# Reading a nanobody interface on 2-aminomuconate deaminase

A lysine stood out on this patch of 2-aminomuconate deaminase: a positive charge at the end of a proline-rich stretch, among loops carrying leucines, an asparagine and a tyrosine. A series of variants of a 126-residue nanobody was ranked against that site. Every structure and binding outcome described here was computed, not measured.

Target sequence: MSTKEHESKNGNPIILADRAPALAHYPHGRIVNGMIYVSGISSRRLDNTYEGVKDNGDGTFDLDIKAQTKAVIENIKVILESAGATLDNVVDMTIFLTNMKDYGAMNEVYNQYFEAATGPSRTCVGVLSLPSPKLLIEIKAIALAPK

Starting nanobody: EVQLLESGGGEVQPGGSLRLSCAASGFTFSNAIMSWYRQAPGKQREWVSTIVPSGTTAYAESVKGRFTISRDNAKNTLYLQMSSLRAEDTAVYYCAAEFMWGDPLVDKPGVPNDYWGQGTLVTVKP

Backbone model:
């Protein structure tokens, strides 16, 4: 689905058929006024499984913050690339963790994608929960649209 | 209690069609992510299709254009319309539900948010 098909007063949507579909009425991102507003992104896949989640077969799950962090950043990257941008275009990120004990391990992965001088502004907060109990992390990103 | 009951499987000739149904109860159907999976003998279970609460659908590449997932929230029923069936579509087909926060089942301590049916066999004759 192209952005041209769904233009509205608030800009052009980014909707990717090969990424996890939105659970409500929102696009993967929105392009408006020279900016890309990426929706909150998790490690959920197109097939409704989650990167960084191992089903033990007994009703319990093993959750891997490093795998989830990598998957979230890679999913954001794919969304940006569909609009001709890259992770270098990101100007702001808000990171939501369900457990702040994961902060260090999350940063280890995060720092592989961004440099101190050129990386986006950032907020990281602990939250009570995310939409699925399988999620340790969700990231909201805002980027510059390419010219 | 959550129940997912698949039906509509059977034997079919190559190129034929079948419609699978999954009757759901024990949860708020309209809030669930509903999926079909399949498992051929000796193979790992593979994803077939998903329909999310917003109505957006997604398909595995191997079935795109041949299968259509749909849901009827008034009847609490998930469907899979299969057409142009091939030998490689032979498998047990499973209905699955995943809930998000805000569903009463997800709000209960210790309750998993994934549920599976028992499956229905689809055989496409050689």
């Amino acid at each position: 689905m192209s952005t041209k098909e769904h233009e509205s007063k608030n800009g052009n949507p980014i909707i990717l058929a090969d990424r996890a579909p939105a659970l409500a009425h929102y696009p993967h991102g929105r392009i408006v006024n020279g900016m890309i507003y990426v929706s909150g992104i998790s490690s959920r896949r197109l097939d409704n499984t989650y990167e960084g989640v191992k089903d033990n077969g007994d009703g319990t799950f093993d959750l891997d913050i490093k795998a989830q962090t990598k998957a979230v950043i890679e999913n954001i990257k794919v969304i940006l690339e569909s609009a001709g941008a890259t992770l270098d275009n990101v100007v702001d990120m808000t990171i939501f963790l369900t457990n702040m004990k994961d902060y260090g391990a999350m940063n280890e992965v995060y720092n592989q994608y961004f440099e101190a001088a050129t990386g986006p502004s950032r907020t990281c907060v602990g939250v009570l929960s995310l939409p699925s109990p399988k999620l340790l992390i969700e990231i909201k990103a805002i980027a510059l649209a390419p010219k | 209690e959550v129940q997912l009951l698949e039906s509509g499987g059977g034997e079919v000739q190559p190129g034929g069609s079948l419609r699978l149904s999954c009757a759901a109860s024990g949860f708020t159907f309209s809030n669930a992510i509903m999926s079909w999976y399949r498992q051929a003998p000796g193979k790992q279970r593979e994803w077939v299709s998903t329909i999310v609460p917003s109505g957006t659908t997604a398909y595995a590449e191997s079935v795109k254009g041949r299968f259509t997932i749909s849901r009827d929230n008034a009847k609490n029923t998930l469907y899979l319309q299969m057409s142009s069936l091939r030998a490689e579509d032979t498998a047990v087909y499973y209905c699955a539900a995943e809930f998000m926060w805000g569903d009463p089942l997800v709000d209960k301590p210790g309750v998993p948010n994934d549920y599976w049916g028992q499956g229905t066999l689809v055989t496409v004759k050689p």

Residues are numbered sequentially along each chain, not by an antibody scheme. Each design was built on, and compared with, the best one so far, called the working design.

## The acidic residues of CDR3

With glycine in place of Asp114, predicted affinity fell. This CDR3 aspartate had formed a salt bridge with the target's Lys134, and without it the nanobody could not be placed reliably. The lost charge was a plausible cause, although glycine may also have loosened the loop.

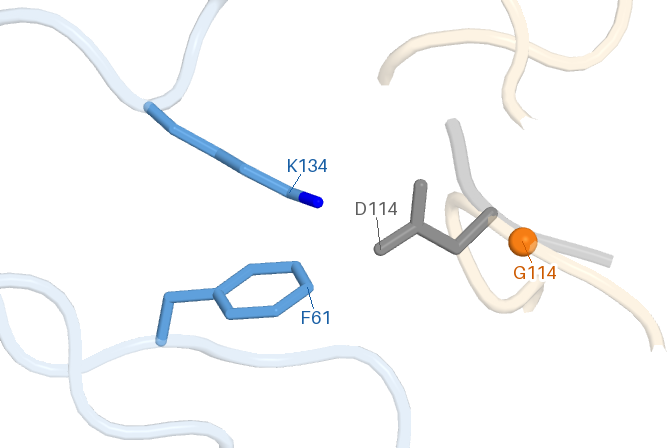
Glycine in place of Asp114 near the target's Phe61 and Lys134, with the old residue in gray, the new in orange and the target's in blue. These views use one predicted model apiece and draw its polar contacts as dashes; some don't hold up in repeat predictions, and the text doesn't count them.

Lysine in place of Glu98 was expected to give a far weaker binder. The glutamate had hydrogen-bonded to the target's Asn48 and Tyr50, rested against that tyrosine and paired with Lys134. No dependable binding mode emerged for the variant, perhaps because two positive charges would have faced each other. Both acidic residues stayed.

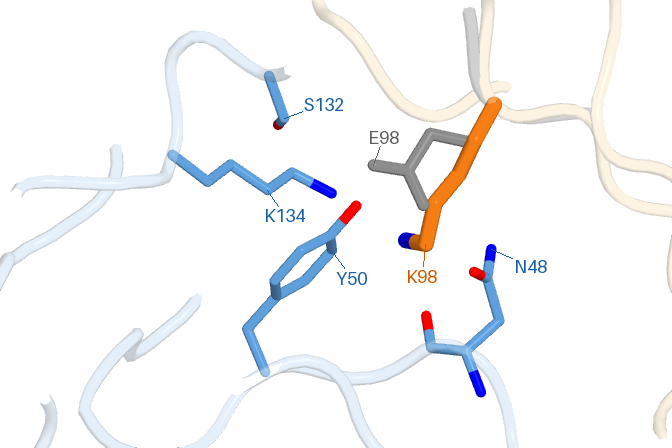
Lysine in place of Glu98, laid onto the earlier pose, with the target's Asn48, Tyr50, Ser132 and Lys134.

## CDR2 and its neighbors

A design with phenylalanine in place of Ala58 underperformed badly in silico. The alanine's methyl group had sat against the target's Leu46, whereas the variant's position was uncertain. There may have been too little room for a ring.

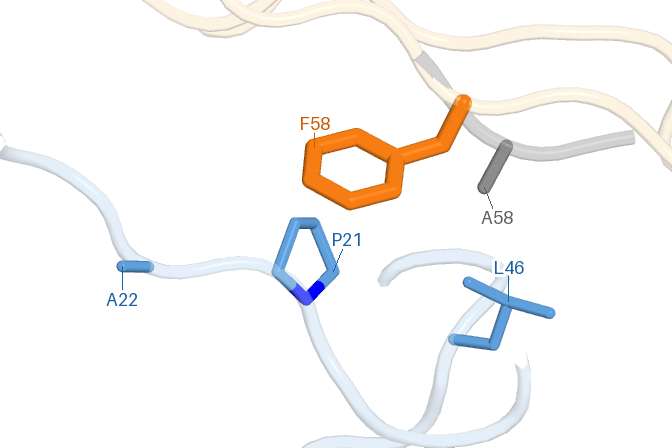
Phenylalanine in place of Ala58, with the target's Pro21, Ala22 and Leu46.

Glutamine in place of Ser35, together with tryptophan in place of Val52, sent predicted affinity sharply down. Ser35 in CDR1 had made no consistent contact, while Val52 in CDR2 had nestled against the target's Pro21 and Leu23. Both substitutions added bulk, but the modelled complex was unreliable and neither could be blamed alone.

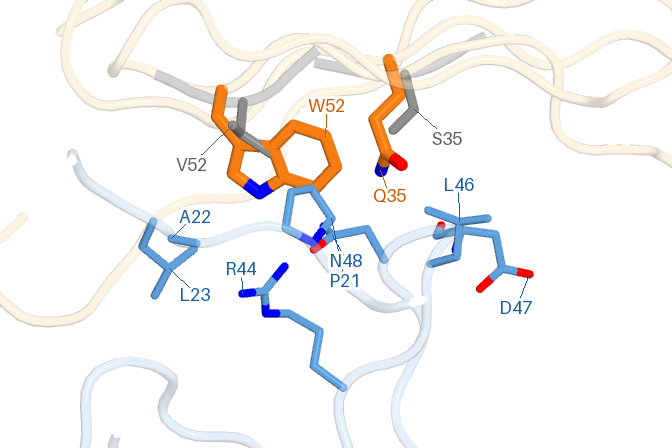
Tryptophan in place of Val52 and glutamine in place of Ser35, with target residues including Pro21, Leu23, Leu46 and Asn48.

Isoleucine in place of Thr56 left predicted affinity about level. Both branched side chains leaned on the target's Pro21, suggesting that the threonine's hydroxyl added little.

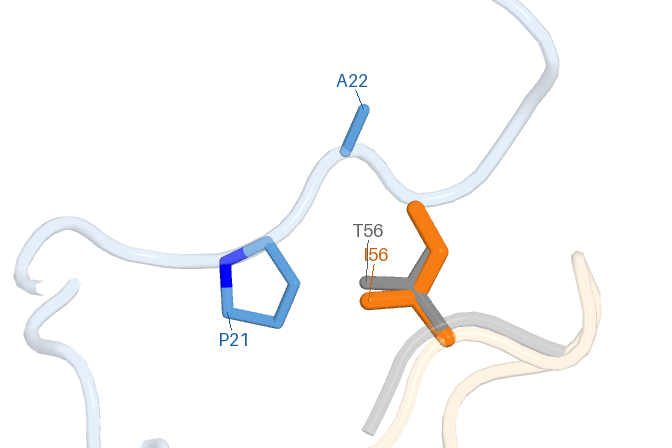
Isoleucine in place of Thr56, beside the target's Pro21 and Ala22.

Phenylalanine in place of Thr56 also performed about the same in silico. The ring met the target's Ala22 instead of Pro21, trading one small nonpolar surface for another. The starting nanobody remained the working design.

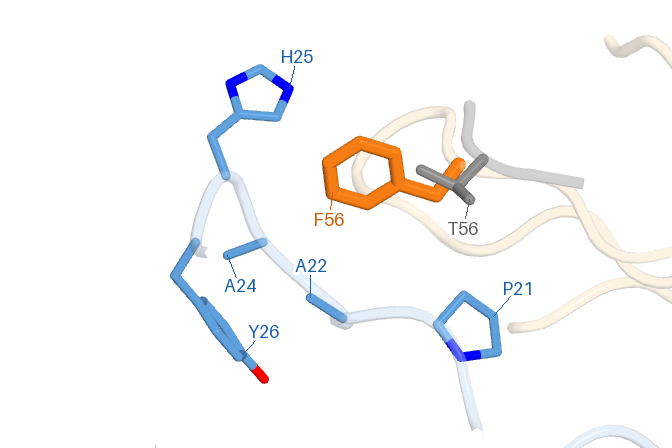
Phenylalanine in place of Thr56, with the target's Pro21, Ala22, Ala24, His25 and Tyr26.

## Across CDR2 and CDR3

The design carrying glycine in place of Thr56 and leucine in place of Met100 was expected to be a stronger binder. Glycine only grazed the target's Pro21. In CDR3, leucine kept methionine's contacts with the target's Pro131 and Ser132 but gave up Leu23. These losses did not explain the gain, and this comparison could not separate the substitutions. Both entered the working design.

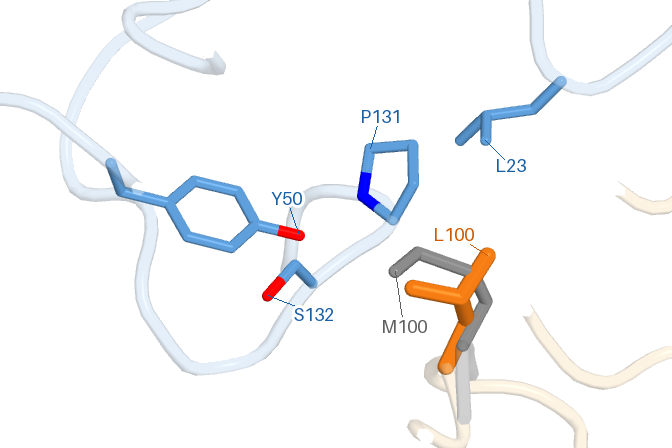
Leucine in place of Met100, with the target's Leu23, Tyr50, Pro131 and Ser132.

With tyrosines in place of both Ala58 and Glu98, predicted affinity fell steeply. Ala58 had been touching the target's Pro21 and Leu46, and Glu98 had linked Asn48, Tyr50 and Lys134. The variant had no trustworthy placement. Crowding at the first position, loss of charge at the second, or both could have been responsible.

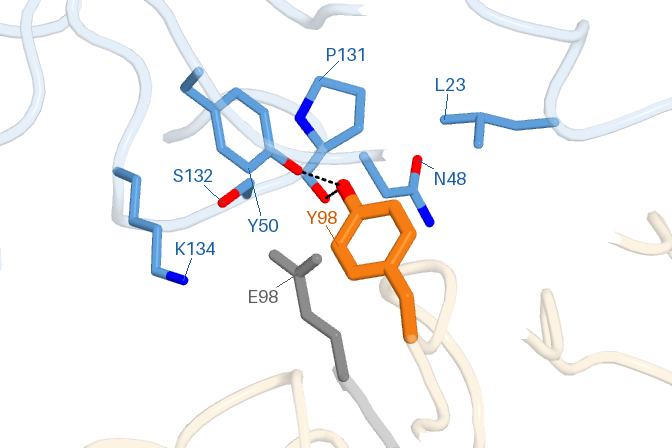
Tyrosine in place of Glu98, with target residues including Asn48, Tyr50 and Lys134.

Combining valine in place of Glu98 with aspartate in place of Trp101 produced a design that underperformed by a wide margin in silico. The CDR3 tryptophan had covered the target's Ser129, Pro131, Ser132 and Pro133, with hydrogen bonds to the backbone at Leu130 and Pro131. Aspartate offers little nonpolar surface, and valine cannot reproduce glutamate's polar bonds. Either might explain why no convincing complex emerged, and neither was kept.

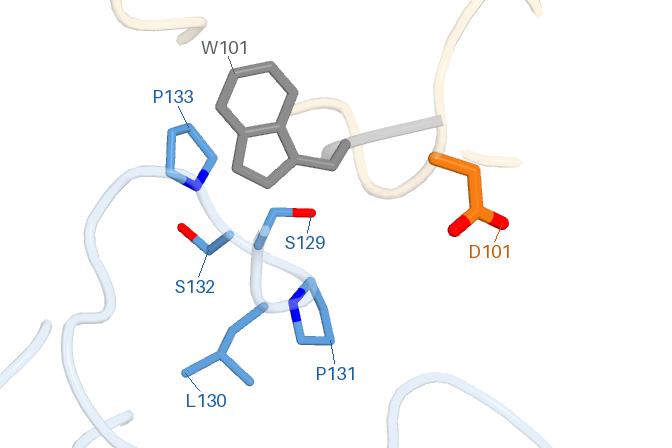
Aspartate in place of Trp101, laid onto the earlier pose, along the target's Ser129 to Pro133.

Threonine in place of Gly56 made no appreciable difference to predicted affinity, though it restored the contact with the target's Pro21. Because this design differed from the start only by Leu100, the earlier gain could be credited to the leucine. Being less flexible than methionine, it may have cost less to hold in position. Gly56 stayed in the working design.

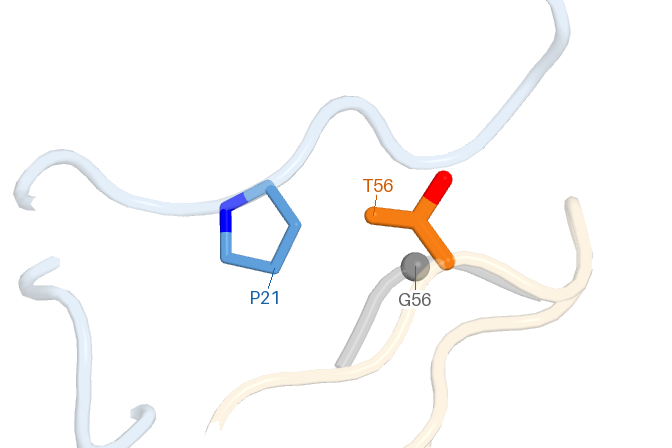
Threonine in place of Gly56, next to the target's Pro21.

A design with phenylalanine in place of Asn113 roughly matched the working design in silico. This CDR3 position still touched the target's Pro133 and now reached Phe61 as well. Aromatic rings often pair favorably, but the added contact brought no evident benefit, and the asparagine was retained.

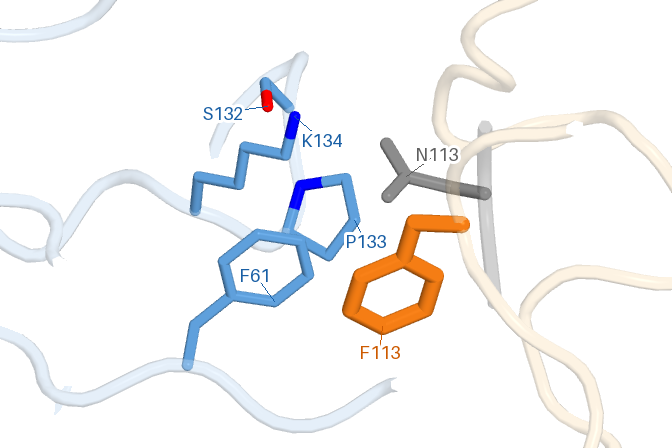
Phenylalanine in place of Asn113, with the target's Phe61, Ser132, Pro133 and Lys134.

Tyrosine in place of Thr50, alongside phenylalanine in place of Leu100, was expected to make a weaker binder. Thr50 in CDR2 had only brushed the target's Asp47 and Asn48. Tyrosine pressed against both, reached Pro21 and Leu46, and hydrogen-bonded to Arg44 and the Leu46 backbone. Phe100 kept the target's Pro131 and exchanged Ser132 for Leu23.

Meanwhile, the nanobody's framework residue Trp47 lost its contact with the target's Leu46, and its Glu98 no longer lay against Tyr50. One or both rings may have made new contacts at the expense of the existing fit. The pair was dropped.

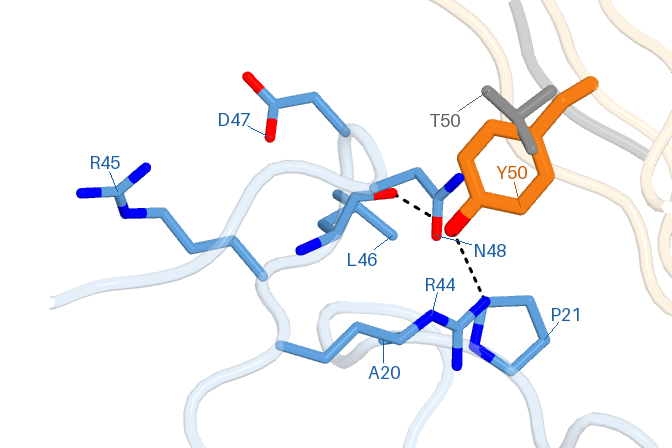
Tyrosine in place of Thr50, with target residues including Pro21, Arg44, Leu46, Asp47 and Asn48.

## CDR3 along the proline-rich loop

With leucine in place of Phe99, predicted affinity rose sharply. Both side chains made only glancing contact with the target's Pro133, so direct contacts did not account for the result. An effect on the shape of CDR3 was one possibility. Leu99 joined the working design.

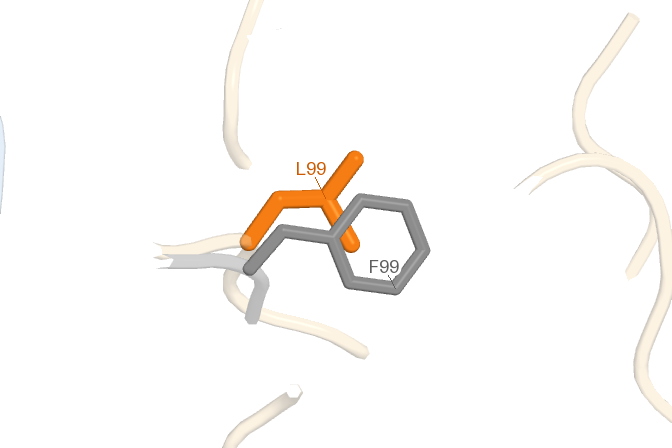
Leucine in place of Phe99, with no target residue near enough to be drawn.

Threonine in place of Leu100 underperformed heavily in silico. In the working design, the leucine had rested on the target's Ser132, while threonine scarcely reached Pro131. Next door, the nanobody's Trp101 swapped its backbone-to-backbone hydrogen bond with Pro131 for a different bond to that residue's backbone. A shorter, more polar side chain probably filled the space poorly and let the loop shift, so Leu100 was kept.

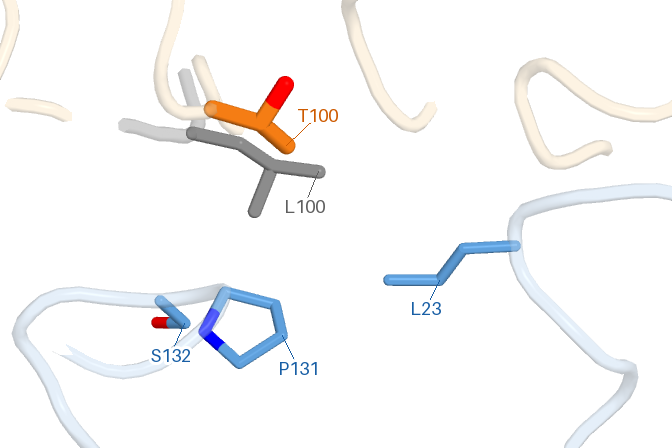
Threonine in place of Leu100, with the target's Leu23, Pro131 and Ser132.

The design with phenylalanine in place of Trp101 outperformed the working design in silico and replaced it. The smaller ring no longer lay on the target's Pro131, but it still covered Ser129, Ser132 and Pro133, and the main-chain hydrogen bond to Pro131 survived. Aromatic faces suit proline rings, and the more compact one may have settled more easily here, although it gained no new contact.

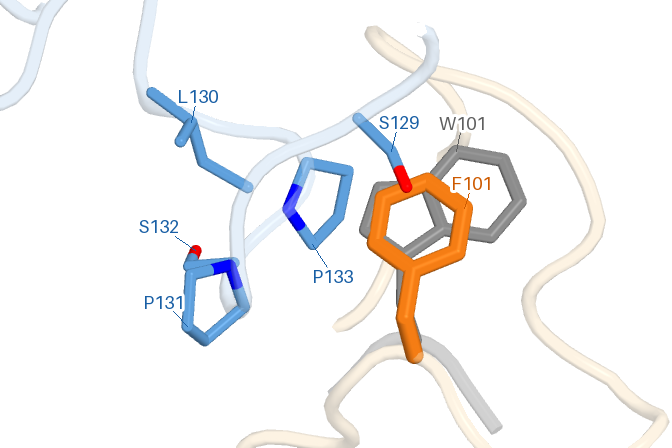
Phenylalanine in place of Trp101, along the target's Ser129 to Pro133.

## The whole interface

The best design overall carried Gly56, Leu99, Leu100 and Phe101. Its interface was modelled with confidence, and it was expected to be a far stronger binder than the start.

Its sequence: EVQLLESGGGEVQPGGSLRLSCAASGFTFSNAIMSWYRQAPGKQREWVSTIVPSGGTAYAESVKGRFTISRDNAKNTLYLQMSSLRAEDTAVYYCAAELLFGDPLVDKPGVPNDYWGQGTLVTVKP

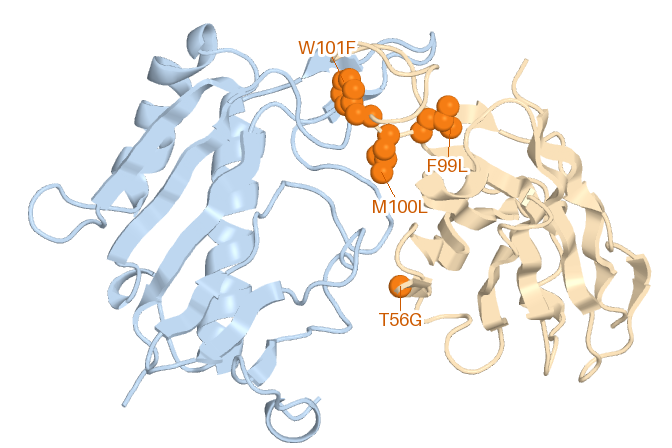
The whole final complex, with the target in pale blue, the nanobody in pale orange and the side chains that differ from the start as orange spheres.

For this target, the predictions favored acidic side chains facing its Lys134. The nanobody's Asp114 and Glu98 both paired with that charge, and Glu98 also hydrogen-bonded to the target's Asn48, Tyr50 and Ser132. Along the target's proline-rich loop, they favored leucine at binder positions 99 and 100 and a compact aromatic ring at 101. The nanobody's Val106, Gly110, Val111 and Asn113 gathered around the target's Pro133.

Across the site, the nanobody's Ile33, Trp47, Val52 and Ala58 supplied nonpolar cover for the target's Pro21, Leu23 and Leu46, while its Ser54 hydrogen-bonded to the nearby target backbone. Binder position 56 accepted everything tried, and 113 tolerated a ring.

The predictions argued against removing or reversing the acidic charges, placing a short polar residue at 100, or adding a ring at 58. Extra bulk at 35, 50 and 52 also deserved caution, though it was tried only in paired substitutions.